# Side-chain swaps in an antibody Fv against a Natrinema output domain

The target was a halobacterial output domain-containing protein from Natrinema, or possibly one domain of it.

Target sequence: MTRHDGTSTANSPGDGSDSEPYTARYDWDGTDLPSSSIVRTVAAVTGMEPADMRPLYDVVDAEAVDRLFTRTRGRARPERLSFRFEDCDVTVHGDGRVVVAV

Starting Fv: VH: QVQLVQSGAEVKKPGASVKVSCKASGYTFTDDFINWVRQATGQGLEWMGWMILDYDSTGYAQKFQGRVTMTRNTSISTAYMELSSLRSEDTAVYYCARNLFLIINDSGDDIGVWGQGTTVTVSS VL: QSVLTQPPSVSAAPGQKVTISCSGSSSNIGSYRVYWYQQLPGTAPKLLIYSNNKRPSGIPDRFSGSKSGTSATLGITGLQTGDEADYYCGTWDGSDDLNGVFGGGTKLTVL

Modelled complex:
């Protein structure tokens, strides 16, 4: 399974542009999970090492979020789901985008 | 302060439909889930389904598939649950609840908010 | 028949400790987080414990939750007469599509 890791937005990770959200793209039909994708995307935006970040599972019910977007068995995926993590606004989209704004 | 305020009690005949409303205030309505749970007199809680308020995305308990419809009107911050083909065993208090089994905002002090309940009585 | 099994009732005197069990399976408690709800007579349920063991703001630390394998436990210490209520565990069940499930409820009598 080929991993899809997009940095095709106008800004680069860690450039400090507060006016532009960062977007990374993943494949919920493949092996990507929202939980690991959120951590990776927020780490890229903030410049933090994952080990220095608050565990995502302390902020959201990561298992349920993963299940909502994967193995849906004909159920419509949520179009998006938003929350705050590491002082960022995080939005997980059903089309595979993870959008992070500082 | 987060609040869910439900519509008033309903008395219905078998075969009719009922539509219960749940008006939200104190947060951005489209950021969360609304779940519907019912409770017959002297009985436990029974999950009916959820709706993601930003989009028309629902999940219904198998028992209610084909009889339940969950909708919303985002302009007035209101969710709805409609149950059709009512029977006497549908007599219950119907609750709406915010983010019943899912935390999606770690900064909220008012997680797990429930509406006050709507009594629906089905009798001939 | 509830997907999650709770004792129908428990009782203890004021000041004592009680535990309420919740038994499930790998498709629910074994995979997803457990929530506990308190329902005082004549009222809507209130969230007591979320994400297995966390308390919302305003819930005193004499209420505790834990999860091990496919079972969860609510603990209440320093029992007060105002704790007399029905208690429900709840979680997701993912055996088919994701569905909410509750235990059958436990009536706590104090005294």
């Amino acid at each position: 399974m080929t991993r899809h890791d997009g940095t095709s937005t106008a800004n680069s990770p860690g450039d400090g542009s507060d006016s532009e959200p960062y977007t990374a793209r993943y494949d919920w039909d493949g092996t990507d999970l929202p939980s690991s994708s959120i951590v990776r995307t927020v780490a890229a935006v903030t410049g933090m090492e994952p080990a220095d970040m608050r565990p995502l599972y302390d902020v959201v019910d990561a298992e349920a979020v993963d299940r909502l977007f994967t193995r849906t068995r004909g159920r419509a995926r949520p179009e998006r789901l938003s929350f705050r993590f590491e002082d960022c606004d995080v939005t997980v989209h059903g089309d595979g985008r993870v959008v992070v704004a500082v | 302060q987060v609040q869910l305020v439900q519509s008033g009690a309903e008395v219905k005949k078998p075969g009719a439909s009922v539509k219960v409303s749940c008006k939200a205030s104190g947060y951005t309505f489209t950021d969360d889930f609304i779940n519907w749970v019912r409770q017959a007199t002297g009985q436990g809680l029974e999950w009916m389904g959820w709706m993601i308020l930003d989009y028309d995305s629902t999940g219904y308990a198998q028992k209610f598939q084909g009889r339940v419809t969950m909708t919303r009107n985002t302009s007035i911050s209101t969710a709805y649950m409609e149950l059709s083909s009512l029977r006497s065993e549908d007599t219950a208090v119907y609750y709406c609840a915010r983010n019943l089994f899912l935390i999606i905002n770690d900064s909220g002090d008012d997680i797990g908010v429930w509406g006050q309940g709507t009594t629906v009585t089905v009798s001939s | 028949q509830s997907v999650l099994t709770q004792p129908p009732s428990v009782s203890a005197a004021p000041g004592q400790k009680v535990t309420i069990s919740c038994s499930g399976s790998s498709s629910n408690i074994g995979s997803y987080r457990v929530y506990w709800y308190q329902q005082l007579p004549g009222t809507a349920p209130k969230l007591l414990i979320y994400s297995n063991n966390k308390r919302p703001s305003g819930i005193p630390d004499r209420f505790s939750g834990s999860k091990s394998g496919t079972s969860a436990t609510l603990g209440i210490t320093g029992l007060q007469t105002g704790d007399e209520a029905d208690y429900y565990c709840g979680t997701w069940d993912g055996s088919d599509d994701l569905n909410g499930v509750f235990g059958g409820g436990t009536k706590l009598t104090v005294l």

The site ran from Tyr57 to Phe83 and comprised an acidic patch (Asp58, Asp61, Glu63), nonpolar residues (Val60, Ala64, Leu68, Leu81) and an arginine-rich stretch from Arg67 to Arg80. All structures and binding outcomes were computed, with no measured affinities behind them.

Antibody residues are marked heavy or light and numbered sequentially along each chain; unmarked residues are the target's. Each round made two swaps in the incumbent, the best design so far, so neither was tested alone.

1. The light Y32A and light L98Y variant was a weaker predicted binder than the starting design. Light Tyr32 had lain against helical Glu63, Ala64 and Arg67, whereas alanine only grazed Arg67. Light Tyr98 hydrogen-bonded to the Arg67 backbone but gave up leucine's contact with Leu68. Poorer coverage of the helix probably outweighed the new bonding.

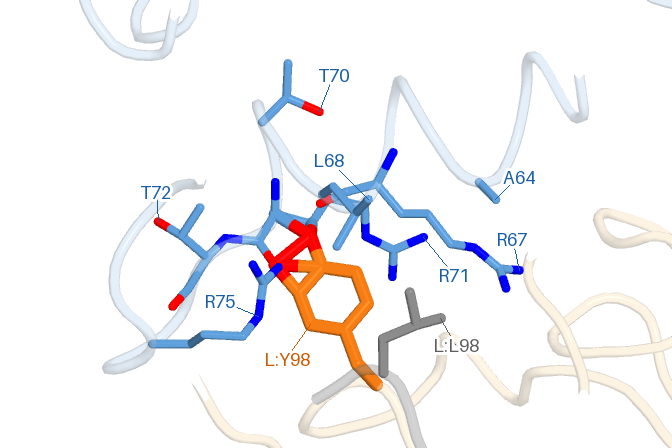
Light L98Y near Arg67, Leu68 and Arg75, with the old side chain gray, the new one orange and target residues blue. Throughout, dashed lines are the polar contacts of just the one model drawn; a bond that most other predictions lack is treated as absent in the text.

2. Heavy F33K with heavy D54E was expected to weaken the complex greatly. Heavy Phe33 had rested on Leu68 and Leu81, and heavy Asp54 had formed a salt bridge with Arg80. The variant could not be placed reliably, but burying lysine against two leucines would plausibly be costly.

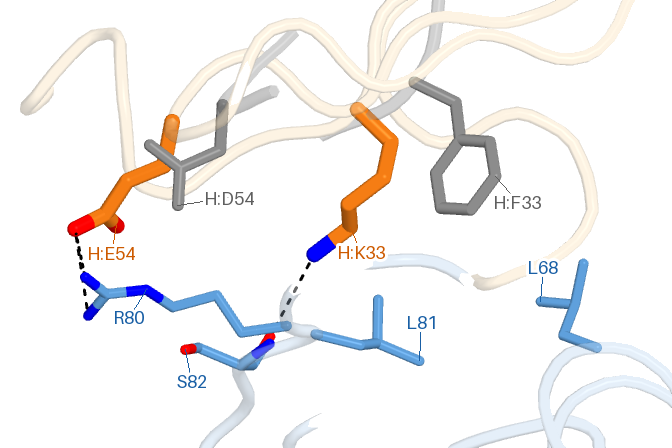
Heavy F33K and heavy D54E near Leu68, Arg80 and Leu81.

3. The Fv bearing heavy Y55R and light D97H was predicted to hold the target far less well than the incumbent. Heavy Tyr55 had contacted Glu79 and Arg80, while light Asp97 had paired with Arg67 and Arg75. No dependable structure emerged; a more positive surface may have suited these arginines poorly.

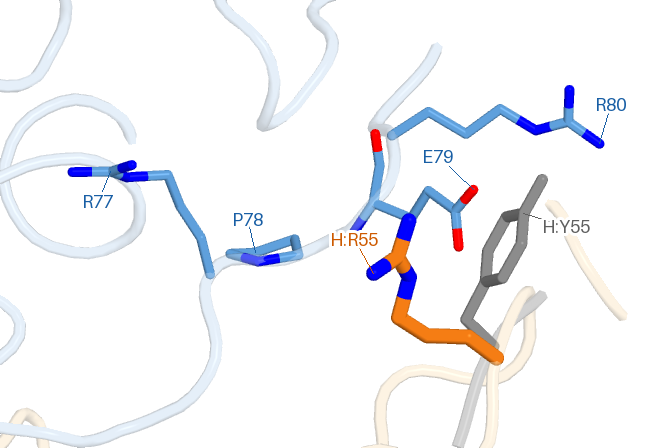
Heavy Y55R, overlaid on the earlier pose, near Glu79 and Arg80.

4. With heavy F101K and heavy L102R, computed binding came out far weaker. Both original residues had only brushed the target, heavy Phe101 at Asp61 and heavy Leu102 at Asp61, Ala64, Val65 and Leu68. Such faint contacts did not explain the loss, and the variant's placement was uncertain.

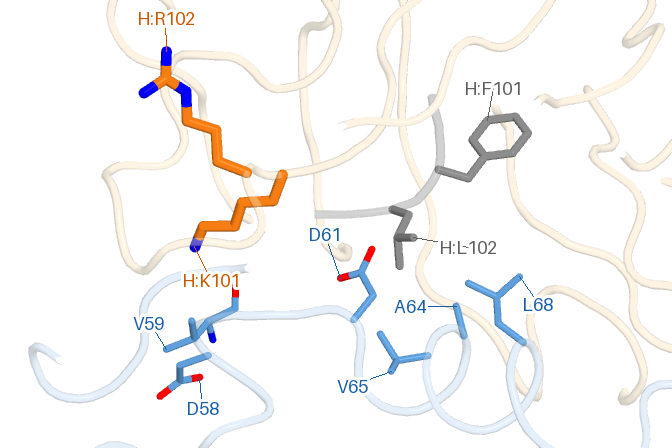
Heavy F101K and heavy L102R, overlaid on the earlier pose, near Asp61, Ala64 and Leu68.

5. Carrying light R33V and light D97S, the modelled complex appeared far less stable. Light Arg33 had formed salt bridges with Asp61 and Glu63 and leaned on Tyr57. Valine and serine could replace neither those ion pairs nor the ones made by light Asp97, a possible cause, although no trustworthy pose was obtained.

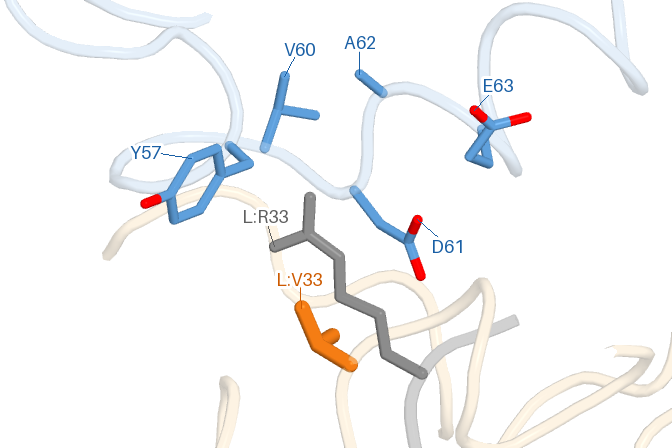
Light R33V near Tyr57, Asp61 and Glu63.

6. The light Y32F and light R33Y variant was a stronger predicted binder and became the incumbent. Light Phe32 kept the helix contacts and added Asp61. Light Tyr33 surrendered arginine's salt bridges but lay against Tyr57, Val60 and Asp61, hydrogen-bonding to the backbones of the first two and, through its own backbone, to Asp61. Close fit apparently could substitute for charge pairing here.

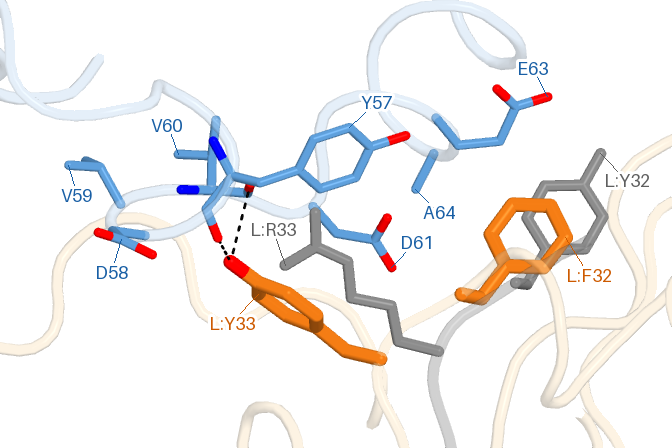
Light Y32F and light R33Y near Tyr57, Val60, Asp61 and Glu63.

7. Heavy Y55D with heavy T58I was expected to strengthen the complex, and both were carried forward. Heavy Asp55 lost tyrosine's contact with Arg77 but stayed against Pro78 and Glu79 and hydrogen-bonded to the Glu79 backbone. That bond may have outweighed repulsion between the neighbouring acids. Heavy position 58 merely skimmed Arg75 before and after.

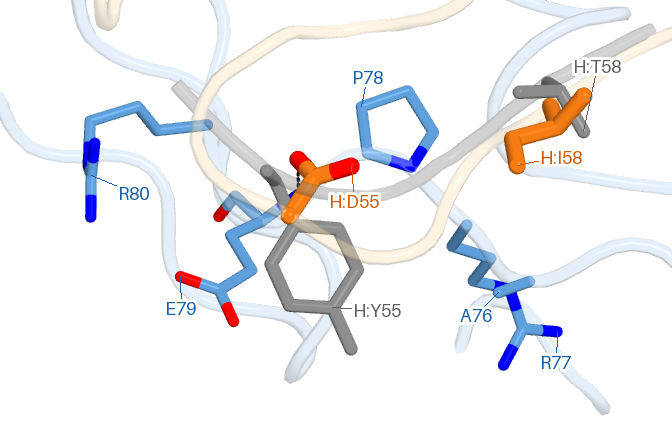
Heavy Y55D and heavy T58I near Arg77, Pro78 and Glu79.

8. The Fv bearing heavy W50E and heavy S57G was predicted to bind less well than the incumbent. Heavy Trp50 had covered Leu68 and Arg75, while glutamate offered only a salt bridge to Arg75. Glycine lost serine's hydrogen bond to the Ala76 backbone. New backbone bonds formed elsewhere, but seemingly did not repay these losses.

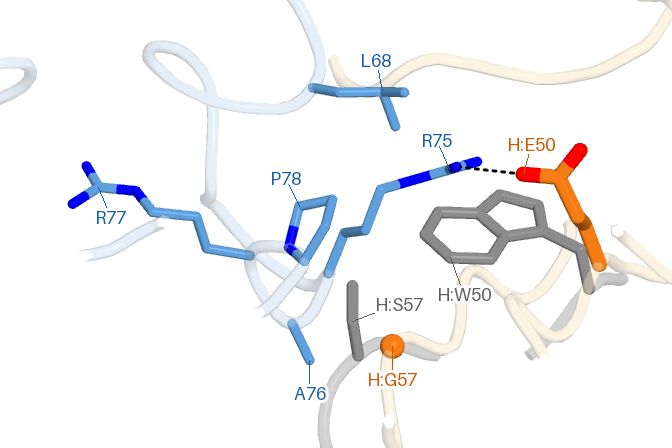
Heavy W50E and heavy S57G near Leu68, Arg75 and Ala76.

9. With light F32I and light D97Y, computed binding came out far weaker. Isoleucine scarcely reached the surface that light Phe32 had covered, and light Tyr97 exchanged the Arg75 salt bridge for contact with Arg73. Losing the flat ring, the charge or both probably accounted for the decline.

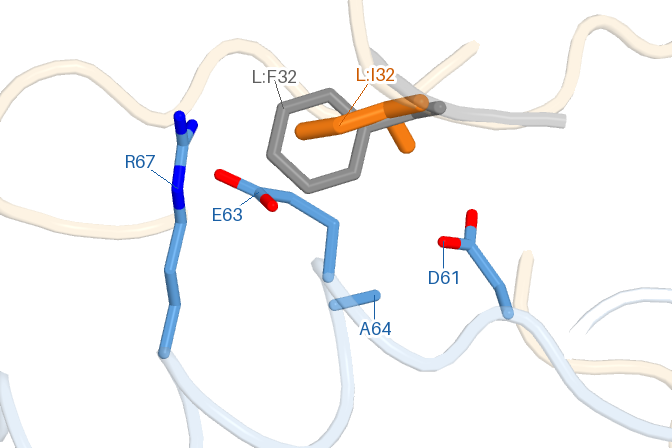
Light F32I near Asp61, Glu63, Ala64 and Arg67.

10. Carrying heavy D31K and heavy S57N, the modelled complex appeared about as stable as the incumbent, which was retained. Heavy Lys31 lost aspartate's salt bridge to Arg80 and found no steady partner. Heavy Asn57 kept the bond to the Ala76 backbone, added one to the Arg77 backbone and touched Pro78. The changes may have cancelled, or each mattered little.

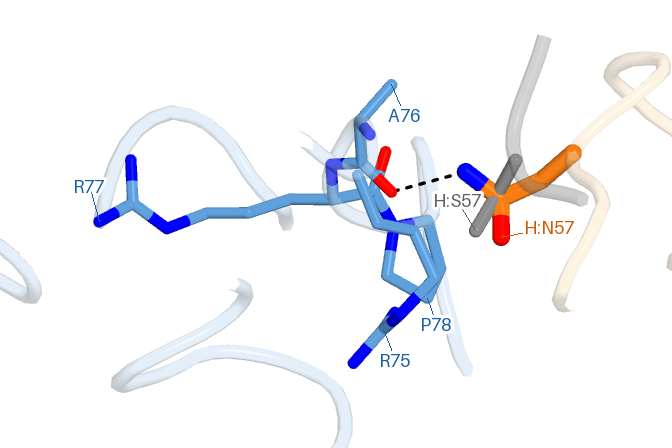
Heavy S57N near Ala76, Arg77 and Pro78.

11. The light F32V and light Y33A variant was a far weaker predicted binder than the incumbent. The two rings had together spanned the site from Tyr57 to Arg67. Small side chains presumably could not fill that space, though the new contacts could not be assigned with confidence.

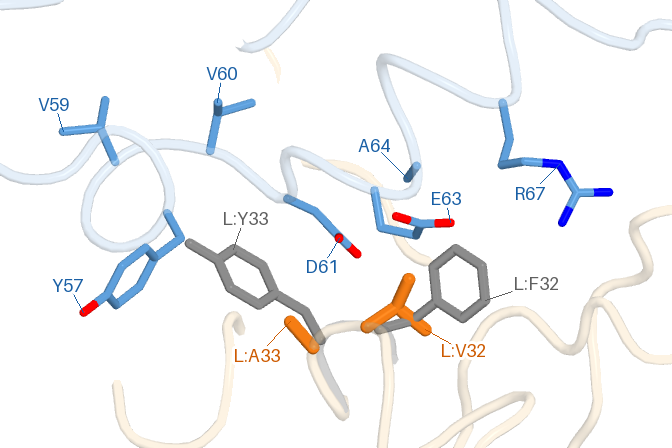
Light F32V and light Y33A, overlaid on the earlier pose, near Tyr57, Asp61 and Arg67.

12. Heavy D55Y with light Y33N was expected to weaken the complex severely. Light Asn33 held on to Asp61 but no longer reached Tyr57 or Val60, and the restored heavy Tyr55 lacked the bond to the Glu79 backbone. A short amide seemed a poor replacement for a ring, although the reversion may have contributed.

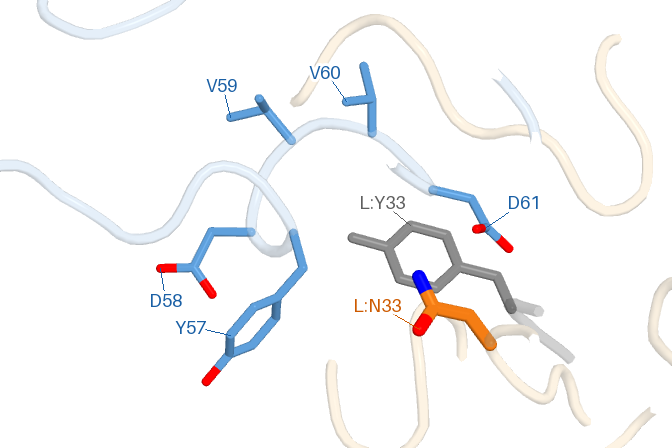
Light Y33N near Tyr57, Val60 and Asp61.

13. The Fv bearing heavy G59D and light Y33P was predicted to hold the target far less well. The pose shifted, leaving light Pro33 against Glu63 and Ala64. Proline has no amide hydrogen, which likely explained its lost backbone bond to Asp61. Heavy Asp59 made no lasting contact where glycine had grazed Arg75, and heavy Trp50 also lost Arg75.

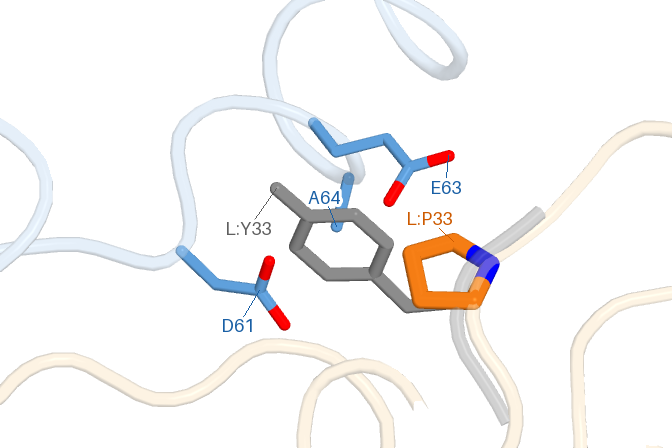
Light Y33P near Asp61, Glu63 and Ala64, with the old binder overlaid on the new pose.

14. With light S31D and light Y33A, computed binding came out far weaker. Light Ala33 preserved the backbone bond to Asp61 but lost Tyr57 and Val60, suggesting that this bond alone was insufficient. Light Asp31 replaced a marginally engaged serine with a negative charge near Glu63, probably adding repulsion.

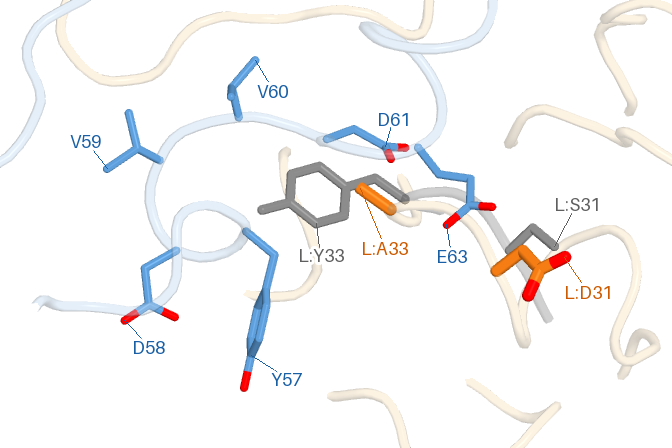
Light S31D and light Y33A near Tyr57, Val60, Asp61 and Glu63.

15. Carrying heavy D31N and light Y33F, the modelled complex appeared more stable, and this variant became the incumbent. Light Phe33 lost the hydroxyl's hydrogen bonds yet sat against Tyr57, Val60 and Asp61 with its backbone bond intact, suggesting that the ring was the important part. Heavy Asn31 traded the Arg80 salt bridge for contact with Leu81 and Ser82, including a bond to the Ser82 backbone. Heavy Asp54 also released Arg80, and heavy Asn105 exchanged Ser82 and Phe83 for Val59.

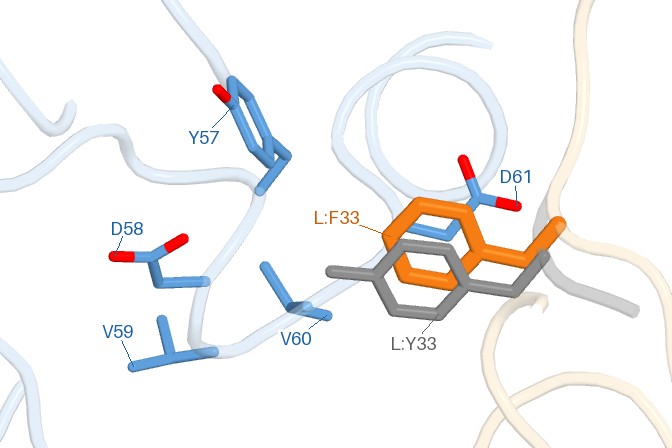
Light Y33F near Tyr57, Val60 and Asp61.

16. The heavy N105K and light L98S variant was a far weaker predicted binder. Heavy Asn105 had hydrogen-bonded to the backbones of Asp58 and Val59, whereas lysine found no stable partner despite the nearby acids. Light Ser98 abandoned leucine's packing against Arg67 and Leu68, and light Asp96 and light Asp97 lost their salt bridges. Both CDR3 loops had apparently loosened their hold.

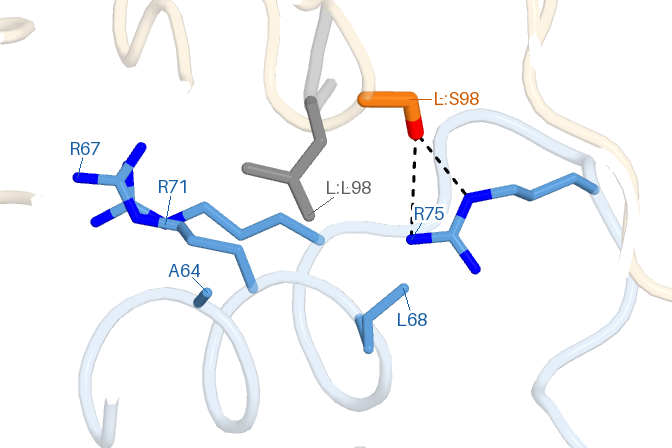
Light L98S near Arg67, Leu68 and Arg75.

17. Heavy D56P with heavy S57A was expected to leave the complex essentially unchanged, and the incumbent stood. Proline replaced a like-charge approach to Glu79 with packing, while alanine lost the Ala76 hydrogen bond but touched Ala76 and Pro78. Relief of repulsion may have balanced the missing bond.

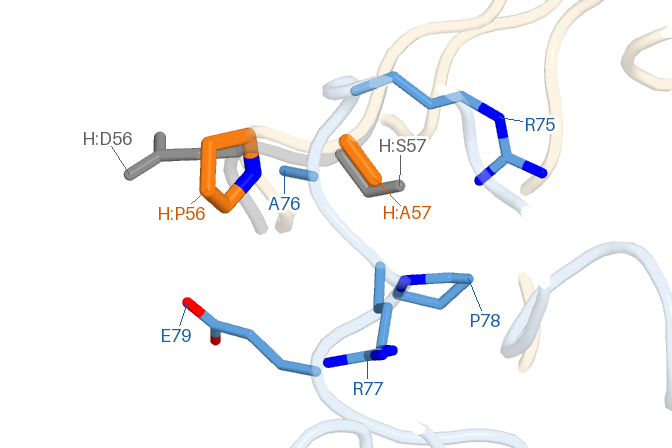
Heavy D56P and heavy S57A near Ala76, Pro78 and Glu79.

The best design overall came from round 15 and was predicted to bind far better than the start. Its net changes were heavy D31N, heavy Y55D, heavy T58I, light Y32F and light R33F.

Final Fv: VH: QVQLVQSGAEVKKPGASVKVSCKASGYTFTNDFINWVRQATGQGLEWMGWMILDDDSIGYAQKFQGRVTMTRNTSISTAYMELSSLRSEDTAVYYCARNLFLIINDSGDDIGVWGQGTTVTVSS VL: QSVLTQPPSVSAAPGQKVTISCSGSSSNIGSFFVYWYQQLPGTAPKLLIYSNNKRPSGIPDRFSGSKSGTSATLGITGLQTGDEADYYCGTWDGSDDLNGVFGGGTKLTVL

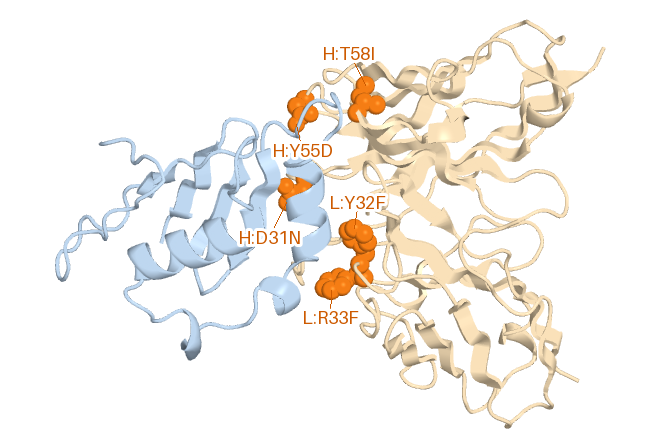
The final complex, with the target pale blue, the binder pale orange and side chains differing from the start as orange spheres.

Within the limits of paired swaps, the predictions favored aromatic rings at light positions 32 and 33, covering the Glu63 to Arg67 helix and the Tyr57, Val60 and Asp61 surface. They also favored hydrophobic heavy Phe33, heavy Trp50 and light Leu98 around Leu68, and acidic light Asp96 and light Asp97 facing Arg73 and Arg75. Short polar side chains able to bond to the target backbone suited heavy positions 31, 55 and 105, while heavy positions 56 and 57 appeared more tolerant. The predictions argued against small or aliphatic residues at light positions 32 and 33, removal of the acid at light position 97, and positive charges at heavy positions 33, 55, 101, 102 and 105.